Engineer: Which surface does this nanobody cover? Its target is mitochondrial succinate dehydrogenase subunit 5 from rice.

Target: SSNEKHLPAISDPEVESAFKDLMAASWTGLPDSLVIEAKKAASKATDDKAGKEALLNVFRAAEACEEFGGVLVTLRMALDDLCGITGENVGPLPGYIEDAVKSAYKRYMKYLESFGPEENYLRKKVENELGTKMIHLKMRCSGVGSEWGKITLIGTSGISGSYVELRA

Starting binder: EVQLVESGGGVVQPGGSLRLSCAASGFTIGNYILYWYRQAAGIERELIARIANYSNTKYVDSVKGRFTISRDNSENTMYLQMNSLRAEDTGLYYCAAERPLYLGSDEADYWGQGTLVTVSS

Predicted starting complex, target first:
Amino acid sequence: SSNEKHLPAISDPEVESAFKDLMAASWTGLPDSLVIEAKKAASKATDDKAGKEALLNVFRAAEACEEFGGVLVTLRMALDDLCGITGENVGPLPGYIEDAVKSAYKRYMKYLESFGPEENYLRKKVENELGTKMIHLKMRCSGVGSEWGKITLIGTSGISGSYVELRA
Amino acid sequence: EVQLVESGGGVVQPGGSLRLSCAASGFTIGNYILYWYRQAAGIERELIARIANYSNTKYVDSVKGRFTISRDNSENTMYLQMNSLRAEDTGLYYCAAERPLYLGSDEADYWGQGTLVTVSS
């Protein structure tokens, strides 16, 4: 949507540069140089306190999404081992895997809920970063039920996989 | 060592106000979802308020409009402002912290020891 909540106003150029670099980056492996830039900008003495808070919000989200994204990939790999790459060995999921998949969904939805109207830009970035990984789990785990149909991806109606280019 | 320490409890008359604090050490609260729970004698602990590390807050209906949860990341402290207190608000108030986007139990990662609030006429 072109008319969603705009990015926060940031007056300090170093804070703004770090913020924009984080928002533009993939959060699947934050480069060390980006992390250093973000930390340096966050520690800068500046009058732009609101801008620093916006930077800290994005940085926290980036780190959380990087870590959780890794967990989701690990979970998908476990599903591939159990069910085959294309699901050719479909059967009942072991309890520990089913619980992990349900927990991942609950955690993802709870995290998205934490954003208010002023952070809509950040919620959408998180959906872009984690949504594809969540949909890959849904496609590999058809027995989990209709709760997966509530996963929100940018540009989709809760149906997975069909619009990958819209979710990246 | 990780700790959450509540303070600000006490005895207050109905209609009065109290401000509870929850100071954290050993971790940075900015990365956590923070909660206030209360427990009256003989009943189970009840979630009453939540503040995410972003702007969204939630309250149970019985405190909505009377209680306000807030956080100060620079002081590593969460607060609960309680106004228009009632006798049924009496209980032990706990703060708790939960790491977002973590596959673990559904319960919070860290808990405080509690601070007692007594509302008596």
């Amino acid at each position: 949507s072109s008319n969603e909540k705009h990015l926060p106003a940031i007056s300090d150029p170093e804070v703004e540069s770090a913020f924009k670099d984080l928002m533009a980056a993939s959060w699947t492996g934050l480069p060390d140089s980006l992390v250093i830039e973000a930390k340096k900008a966050a520690s800068k003495a500046t009058d732009d306190k609101a801008g620093k808070e916006a930077l800290l919000n994005v940085f926290r989200a980036a780190e959380a999404c990087e870590e959780f994204g890794g967990v989701l990939v690990t979970l998908r790999m476990a599903l591939d081992d159990l069910c085959g790459i294309t699901g050719e060995n479909v059967g009942p999921l072991p309890g520990y895997i089913e619980d992990a998949v349900k927990s991942a969904y609950k955690r993802y939805m709870k995290y998205l809920e934490s954003f208010g109207p002023e952070e809509n830009y950040l919620r959408k970035k998180v959906e872009n970063e984690l949504g594809t990984k969540m949909i890959h789990l849904k496609m590999r785990c058809s027995g989990v039920g209709s709760e997966w149909g509530k996963i929100t991806l940018i540009g989709t109606s809760g149906i997975s996989g069909s619009y990958v280019e819209l979710r990246a | 060592e990780v700790q959450l320490v509540e303070s600000g409890g006490g005895v207050v008359q109905p209609g009065g106000s109290l401000r509870l604090s929850c100071a954290a050490s050993g971790f940075t609260i900015g990365n956590y979802i923070l909660y206030w729970y209360r427990q009256a004698a003989g009943i189970e602990r009840e979630l009453i308020a939540r503040i995410a590390n972003y702007s969204n807050t939630k309250y149970v209906d019985s405190v909505k409009g009377r209680f306000t949860i807030s956080r100060d990341n620079s002081e590593n402290t969460m607060y609960l402002q309680m106004n228009s207190l009632r006798a049924e608000d009496t209980g032990l108030y706990y703060c708790a912290a939960e790491r977002p986007l973590y596959l673990g139990s559904d319960e919070a990662d860290y808990w405080g020891q509690g601070t007692l609030v007594t509302v008596s006429s």

Analyst: A mostly helical face, mixing hydrophobic and charged side chains. The structures and effects we discuss are a model's predictions, plausible but unverified by measurement. Numbering is sequential along each chain, without an antibody scheme. Swapped residues are the binder's, and their contact partners are the target's.

Engineer: The first step swaps Asn53 to Ala, Leu103 to Ile and Ala108 to Ile. Asn53 grazes Asn57, Arg60 and Ser114; Leu103 rests against Phe68, Val71, Ser103 and Ala104; Ala108 has no steady partner. Does this improve or worsen binding?

Analyst: Improves it, in the prediction, making this our reference, the design we build on and compare against. Ile103 keeps leucine's partners and adds Ala100, while binder Gly104 gains a backbone hydrogen bond to Ser103. Isoleucine may fit this largely hydrophobic patch better, though no swap is isolated.

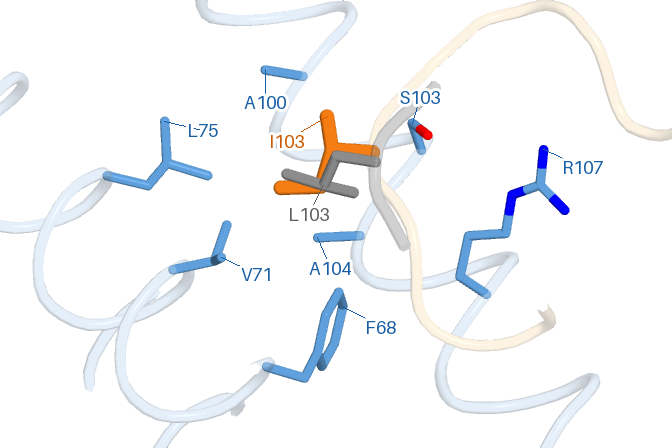
Leu103 to Ile, old side chain gray and new orange, with target residues including Phe68, Val71 and Ala100 in blue. In every panel, a dashed line is a polar contact in that particular model; the description keeps to bonds found in a majority of the models.

Engineer: Gly30's backbone bonds to Arg60, Glu107 forms salt bridges with Lys106 and Lys110 and touches Arg107, and Ile108 lacks a partner. With Gly30 to Ser, Glu107 to Asp and Ile108 to Leu, is binding tightened or loosened?

Analyst: Seemingly neither, as modelled, so the reference stays. Ser30 leans on Arg60, while Asp107 and Leu108 make no lasting contact. Those salt bridges may be dispensable, or offset by binder Arg99 pairing with Glu67.

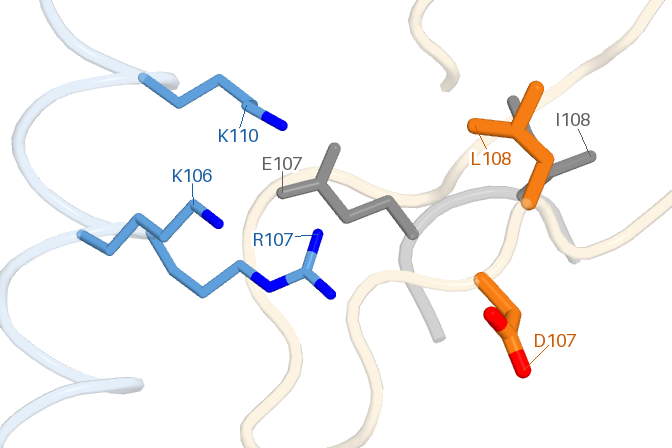
Glu107 to Asp and Ile108 to Leu, with target Lys106, Arg107 and Lys110.

Engineer: Asn31 touches Arg60, and Arg50 brushes Glu113. Tyr54 nestles among Asn57, Tyr111, Ser114, Phe115 and Leu122, hydrogen bonding to Tyr111 and Ala61's backbone. Would Asn31 to Asp, Arg50 to His and Tyr54 to Val be a gain or a loss?

Analyst: Neither one is predicted, and the reference holds. Asp31 grazes Arg60, His50 disengages, and Val54 meets Ser114, Phe115 and Glu119. New hydrogen bonds from binder Asn56 and Asn73 may compensate for the missing ring.

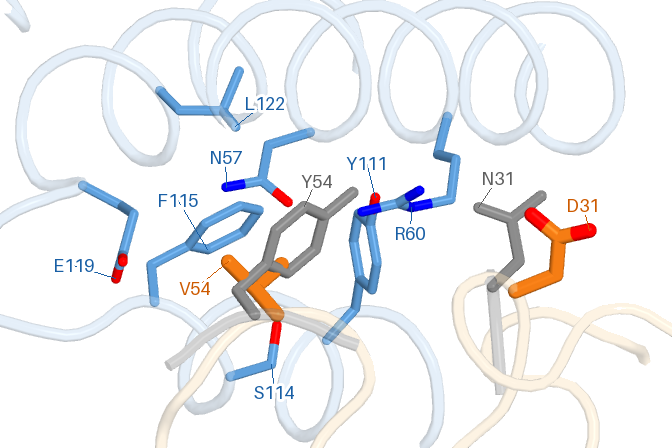
Tyr54 to Val and Asn31 to Asp, with target Arg60, Ser114, Phe115 and Glu119.

Engineer: Next come Asn31 to Gln, Ser55 to Tyr and Leu101 to Ile. Asn31 touches Arg60, Ser55 bonds to Glu119, and Leu101 contacts Ala64, Phe68, Tyr111 and Leu130. Does binding improve or worsen?

Analyst: Neither; the prediction looks neutral, and none is kept. Gln31 bonds to Arg60's backbone and Tyr55 to Glu53 and Asn57, but Ile101 retains only Phe68 and Tyr111. Added polar contacts and reduced hydrophobic packing may cancel.

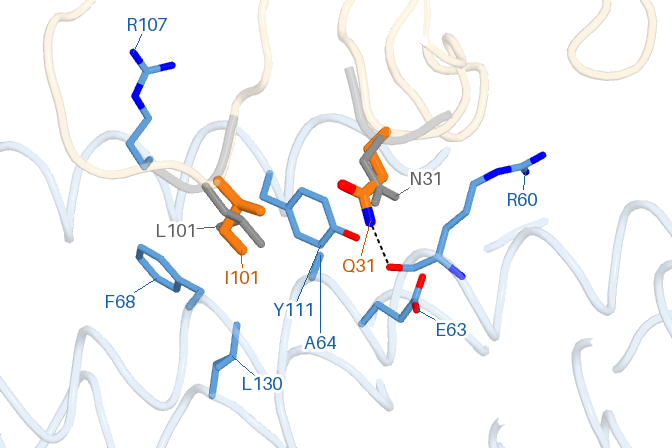
Leu101 to Ile and Asn31 to Gln, with target Arg60, Phe68, Tyr111 and Leu130.

Engineer: Tyr54 occupies its pocket by Tyr111 and Phe115, Ser55 bonds to Glu119, and Pro100 rests on Tyr111. With Tyr54 to Leu, Ser55 to Tyr and Pro100 to Leu, is binding tightened or loosened?

Analyst: Loosened greatly, by the look of the model, so the reference stands. Leu54 loses Tyr111, Ser114 and tyrosine's hydrogen bonds. Tyr55 bonds to Glu53, and Leu100 touches Lys110 and Tyr111. Poorer pocket filling or losing proline's rigidity could be responsible.

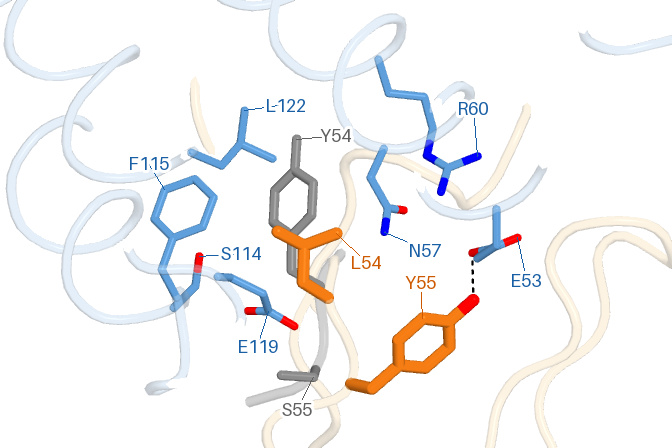
Tyr54 to Leu and Ser55 to Tyr, with target Glu53, Asn57, Phe115 and Leu122.

Engineer: Glu107 pairs with Lys106 and Lys110 and lies against Arg107. Would Glu107 to Trp alone be a gain or a loss?

Analyst: A large predicted loss, so it is dropped. Trp107 keeps only Arg107, and binder Tyr54, Leu101 and Ile103 lose contacts. Aspartate also gave up the salt bridges without evident cost, so tryptophan's bulk is the likelier problem.

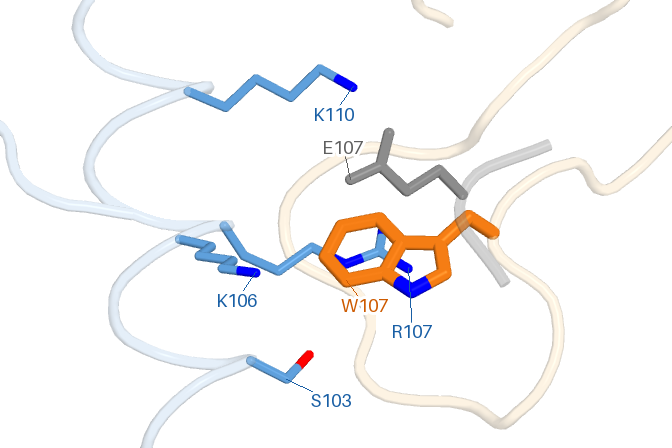
Glu107 to Trp, with target Lys106, Arg107 and Lys110.

Engineer: Ser55 hydrogen bonds to Glu119. Can you tell me whether Ser55 to Tyr alone improves or worsens binding?

Analyst: Improves it, as computed, giving a new reference. Tyr55 lies against Asn57 and Glu119 and bonds to Glu53 and Asn57. Its ring probably adds packing while carrying the hydroxyl to more distant partners. The accompanying swaps may have masked that benefit earlier.

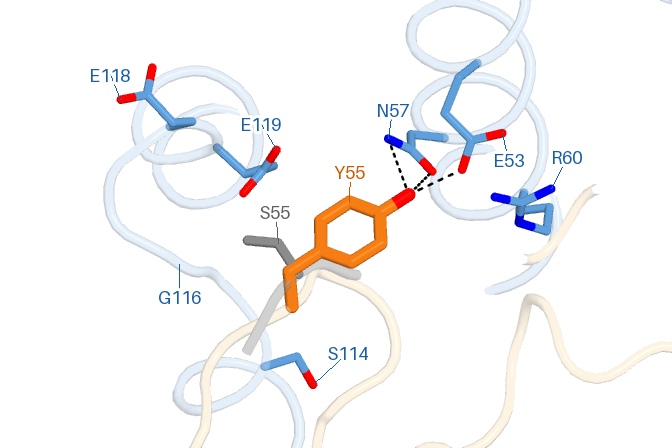
Ser55 to Tyr, with target Glu53, Asn57 and Glu119.

Engineer: Tyr54 now touches Asn57, Ala61, Tyr111, Ser114, Phe115, Glu119 and Leu122, with side-chain and backbone hydrogen bonds. With Tyr54 to Trp, is binding tightened or loosened?

Analyst: Loosened sharply, the model suggests, and we keep the reference. Trp54 bonds to Ser114's backbone but loses Ala61, Leu122 and the bonds to Tyr111 and Gly116. The larger ring probably cannot seat as deeply.

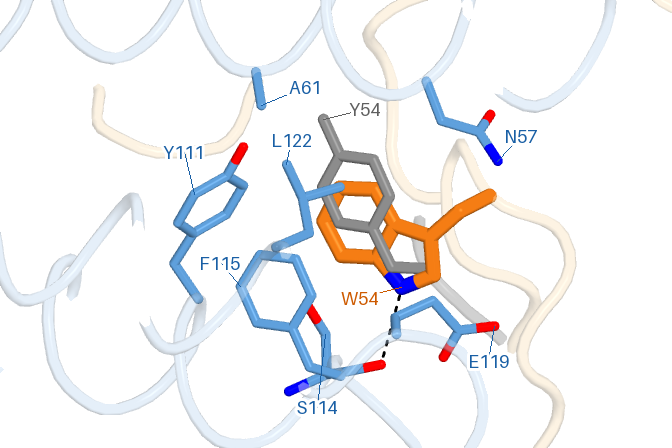
Tyr54 to Trp, with target Ala61, Tyr111, Phe115 and Leu122.

Engineer: Tyr102 holds Arg107 through a backbone hydrogen bond. Would Tyr102 to Thr be a gain or a loss?

Analyst: Neither one, by prediction, so tyrosine stays. Thr102 preserves that bond and adds a side-chain bond to Arg107, while binder Ile103 sheds some packing. A contact made through the backbone plausibly needs no ring.

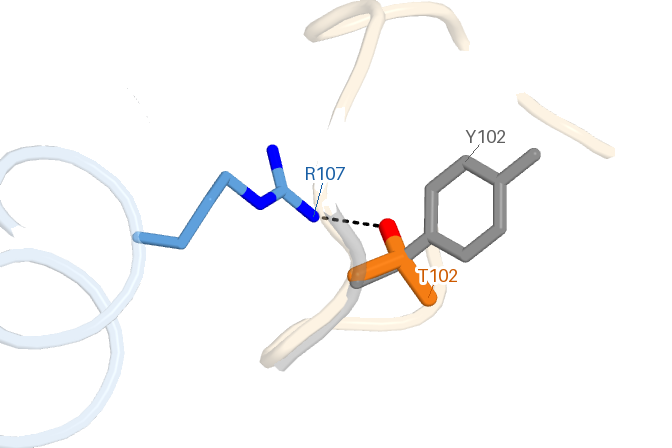
Tyr102 to Thr, with target Arg107.

Engineer: Ala53 skims Ser114, Tyr55 engages Glu53, Asn57 and Glu119, and Glu98 pairs with Arg107 and Lys110. Do Ala53 to Gly, Tyr55 to Ser and Glu98 to Asp improve or worsen binding?

Analyst: They worsen predicted binding considerably, leaving the reference unchanged. Asp98 keeps the salt bridges, but Gly53 and Ser55 have no stable partners, and binder Tyr54 loses its bonds to Ala61 and Tyr111. Glycine may make this CDR2 loop too flexible, though the swaps share the suspicion.

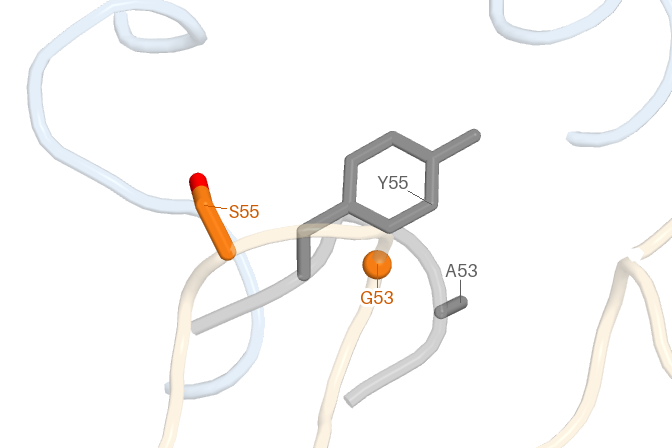
Tyr55 to Ser and Ala53 to Gly, with the old binder laid onto the new pose and no target residue near enough to draw.

Engineer: Asn31 touches Arg60, Lys58 pairs with Glu113, and Gly104's backbone bonds to Ser103. With Asn31 to Trp, Lys58 to Asn and Gly104 to Glu, is binding tightened or loosened?

Analyst: Seemingly neither, in the model, so none carries forward. Trp31 covers Arg60 and Ala64, Asn58 loses the salt bridge, and Glu104 only brushes Ser103 and Arg107. New packing may balance lost polar contacts.

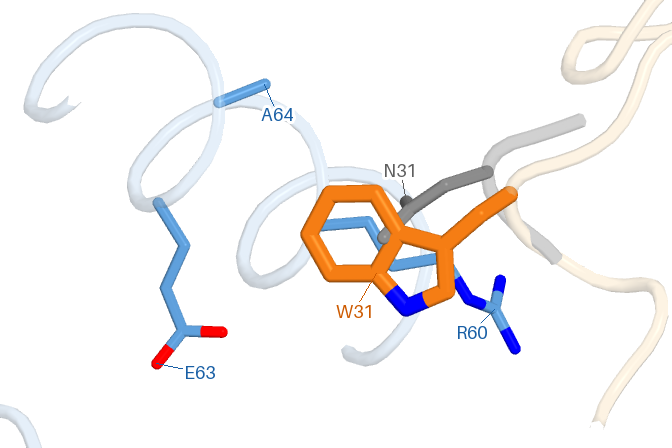
Asn31 to Trp, with target Arg60, Glu63 and Ala64.

Engineer: In the current reference, Glu107 has no steady partner. Would Glu107 to Asp alone be a gain or a loss?

Analyst: Neither one is expected, and glutamate stays. Asp107 just grazes Arg107. Shortening a peripheral side chain while preserving its charge probably disturbs little.

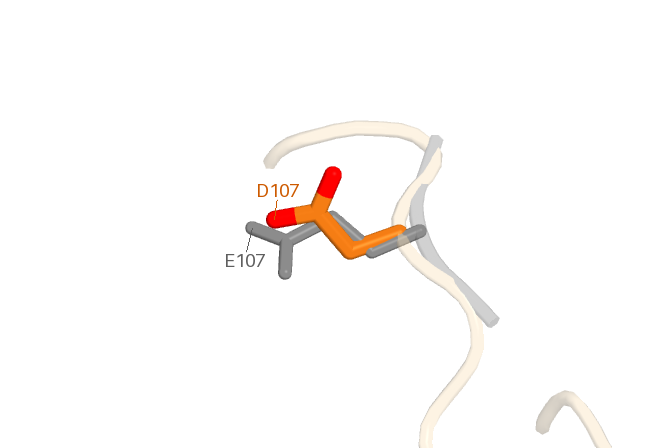
Glu107 to Asp, with no target residue near enough to draw.

Engineer: This step swaps Tyr54 to Phe, Tyr55 to Ser and Ser105 to Asp. Tyr54 bonds to Ala61 and Tyr111 in its pocket, Tyr55 to Glu53 and Asn57, and Ser105's backbone to Arg107. Does binding improve or worsen?

Analyst: It improves in the prediction, and this becomes the reference. Phe54 fills the pocket without tyrosine's hydrogen bonds. Ser55 bonds to Glu119 and the backbones of Ser114 and Gly116. Asp105 scarcely reaches Arg107, though its charge may suit that basic stretch. Serine's value may depend on its neighbours, but no swap earns separate credit.

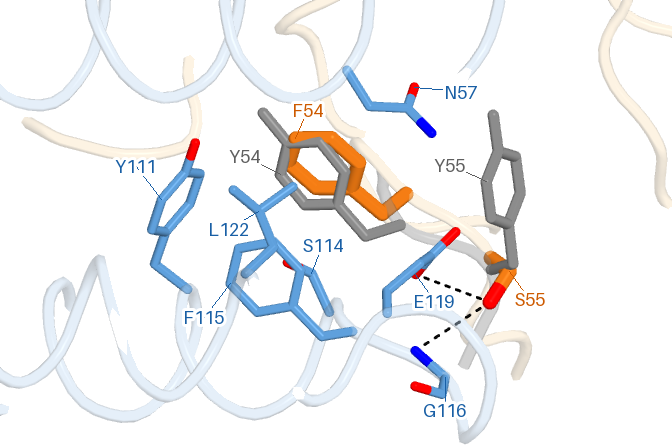
Tyr54 to Phe and Tyr55 to Ser, with target Tyr111, Ser114, Phe115, Gly116 and Glu119.

Engineer: Ser55 holds Ser114, Gly116 and Glu119, Tyr102 lies against and bonds to Arg107, and Asp106 pairs with Lys106 and Arg107. With Ser55 to Gly, Tyr102 to Arg and Asp106 to Ser, is binding tightened or loosened?

Analyst: Loosened substantially, as modelled, so the reference remains. Gly55 disengages, while Arg102 and Ser106 hold Arg107 only through their backbones. Removing an acid and adding a positive charge beside basic residues probably hurts, as may losing the bonds from binder Ser55.

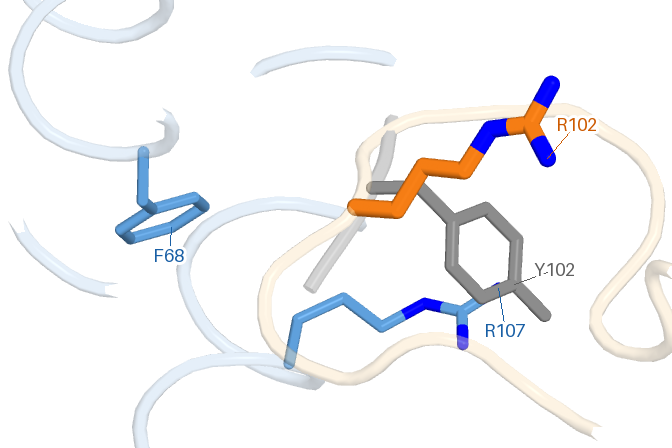
Tyr102 to Arg, with target Phe68 and Arg107.

Engineer: Which design comes out best overall?

Analyst: The one carrying Asn53 to Ala, Tyr54 to Phe, Leu103 to Ile, Ser105 to Asp and Ala108 to Ile. It is predicted to be far better than the start, with a confidently modelled interface.

Final binder: EVQLVESGGGVVQPGGSLRLSCAASGFTIGNYILYWYRQAAGIERELIARIAAFSNTKYVDSVKGRFTISRDNSENTMYLQMNSLRAEDTGLYYCAAERPLYIGDDEIDYWGQGTLVTVSS

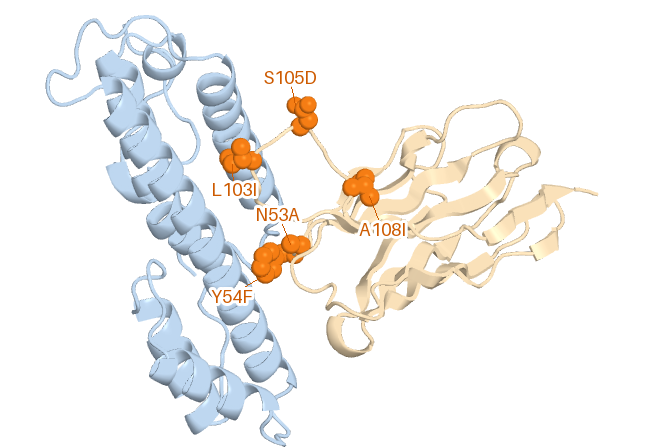
The whole final complex, target pale blue and binder pale orange, with side chains that differ from the start as orange spheres.

Engineer: What does this target want from a binder?

Analyst: The predictions favor hydrophobic anchors with polar support. In CDR2, Phe54 or Tyr54 fills the pocket by target Tyr111, Phe115 and Leu122, beside a hydrogen-bonding Ser55 or Tyr55, depending on context. In CDR3, Leu101 and Ile103 cover the patch around target Phe68, while acidic Glu98 and Asp106 meet target Lys106, Arg107 and Lys110. Binder position 31 appears tolerant.

The clearest swaps to avoid are tryptophan at binder position 54 or 107. The predictions also disfavor glycine at 53 or 55, leucine at 54 or 100, and a more positive CDR3, though those warnings come only from combined swaps.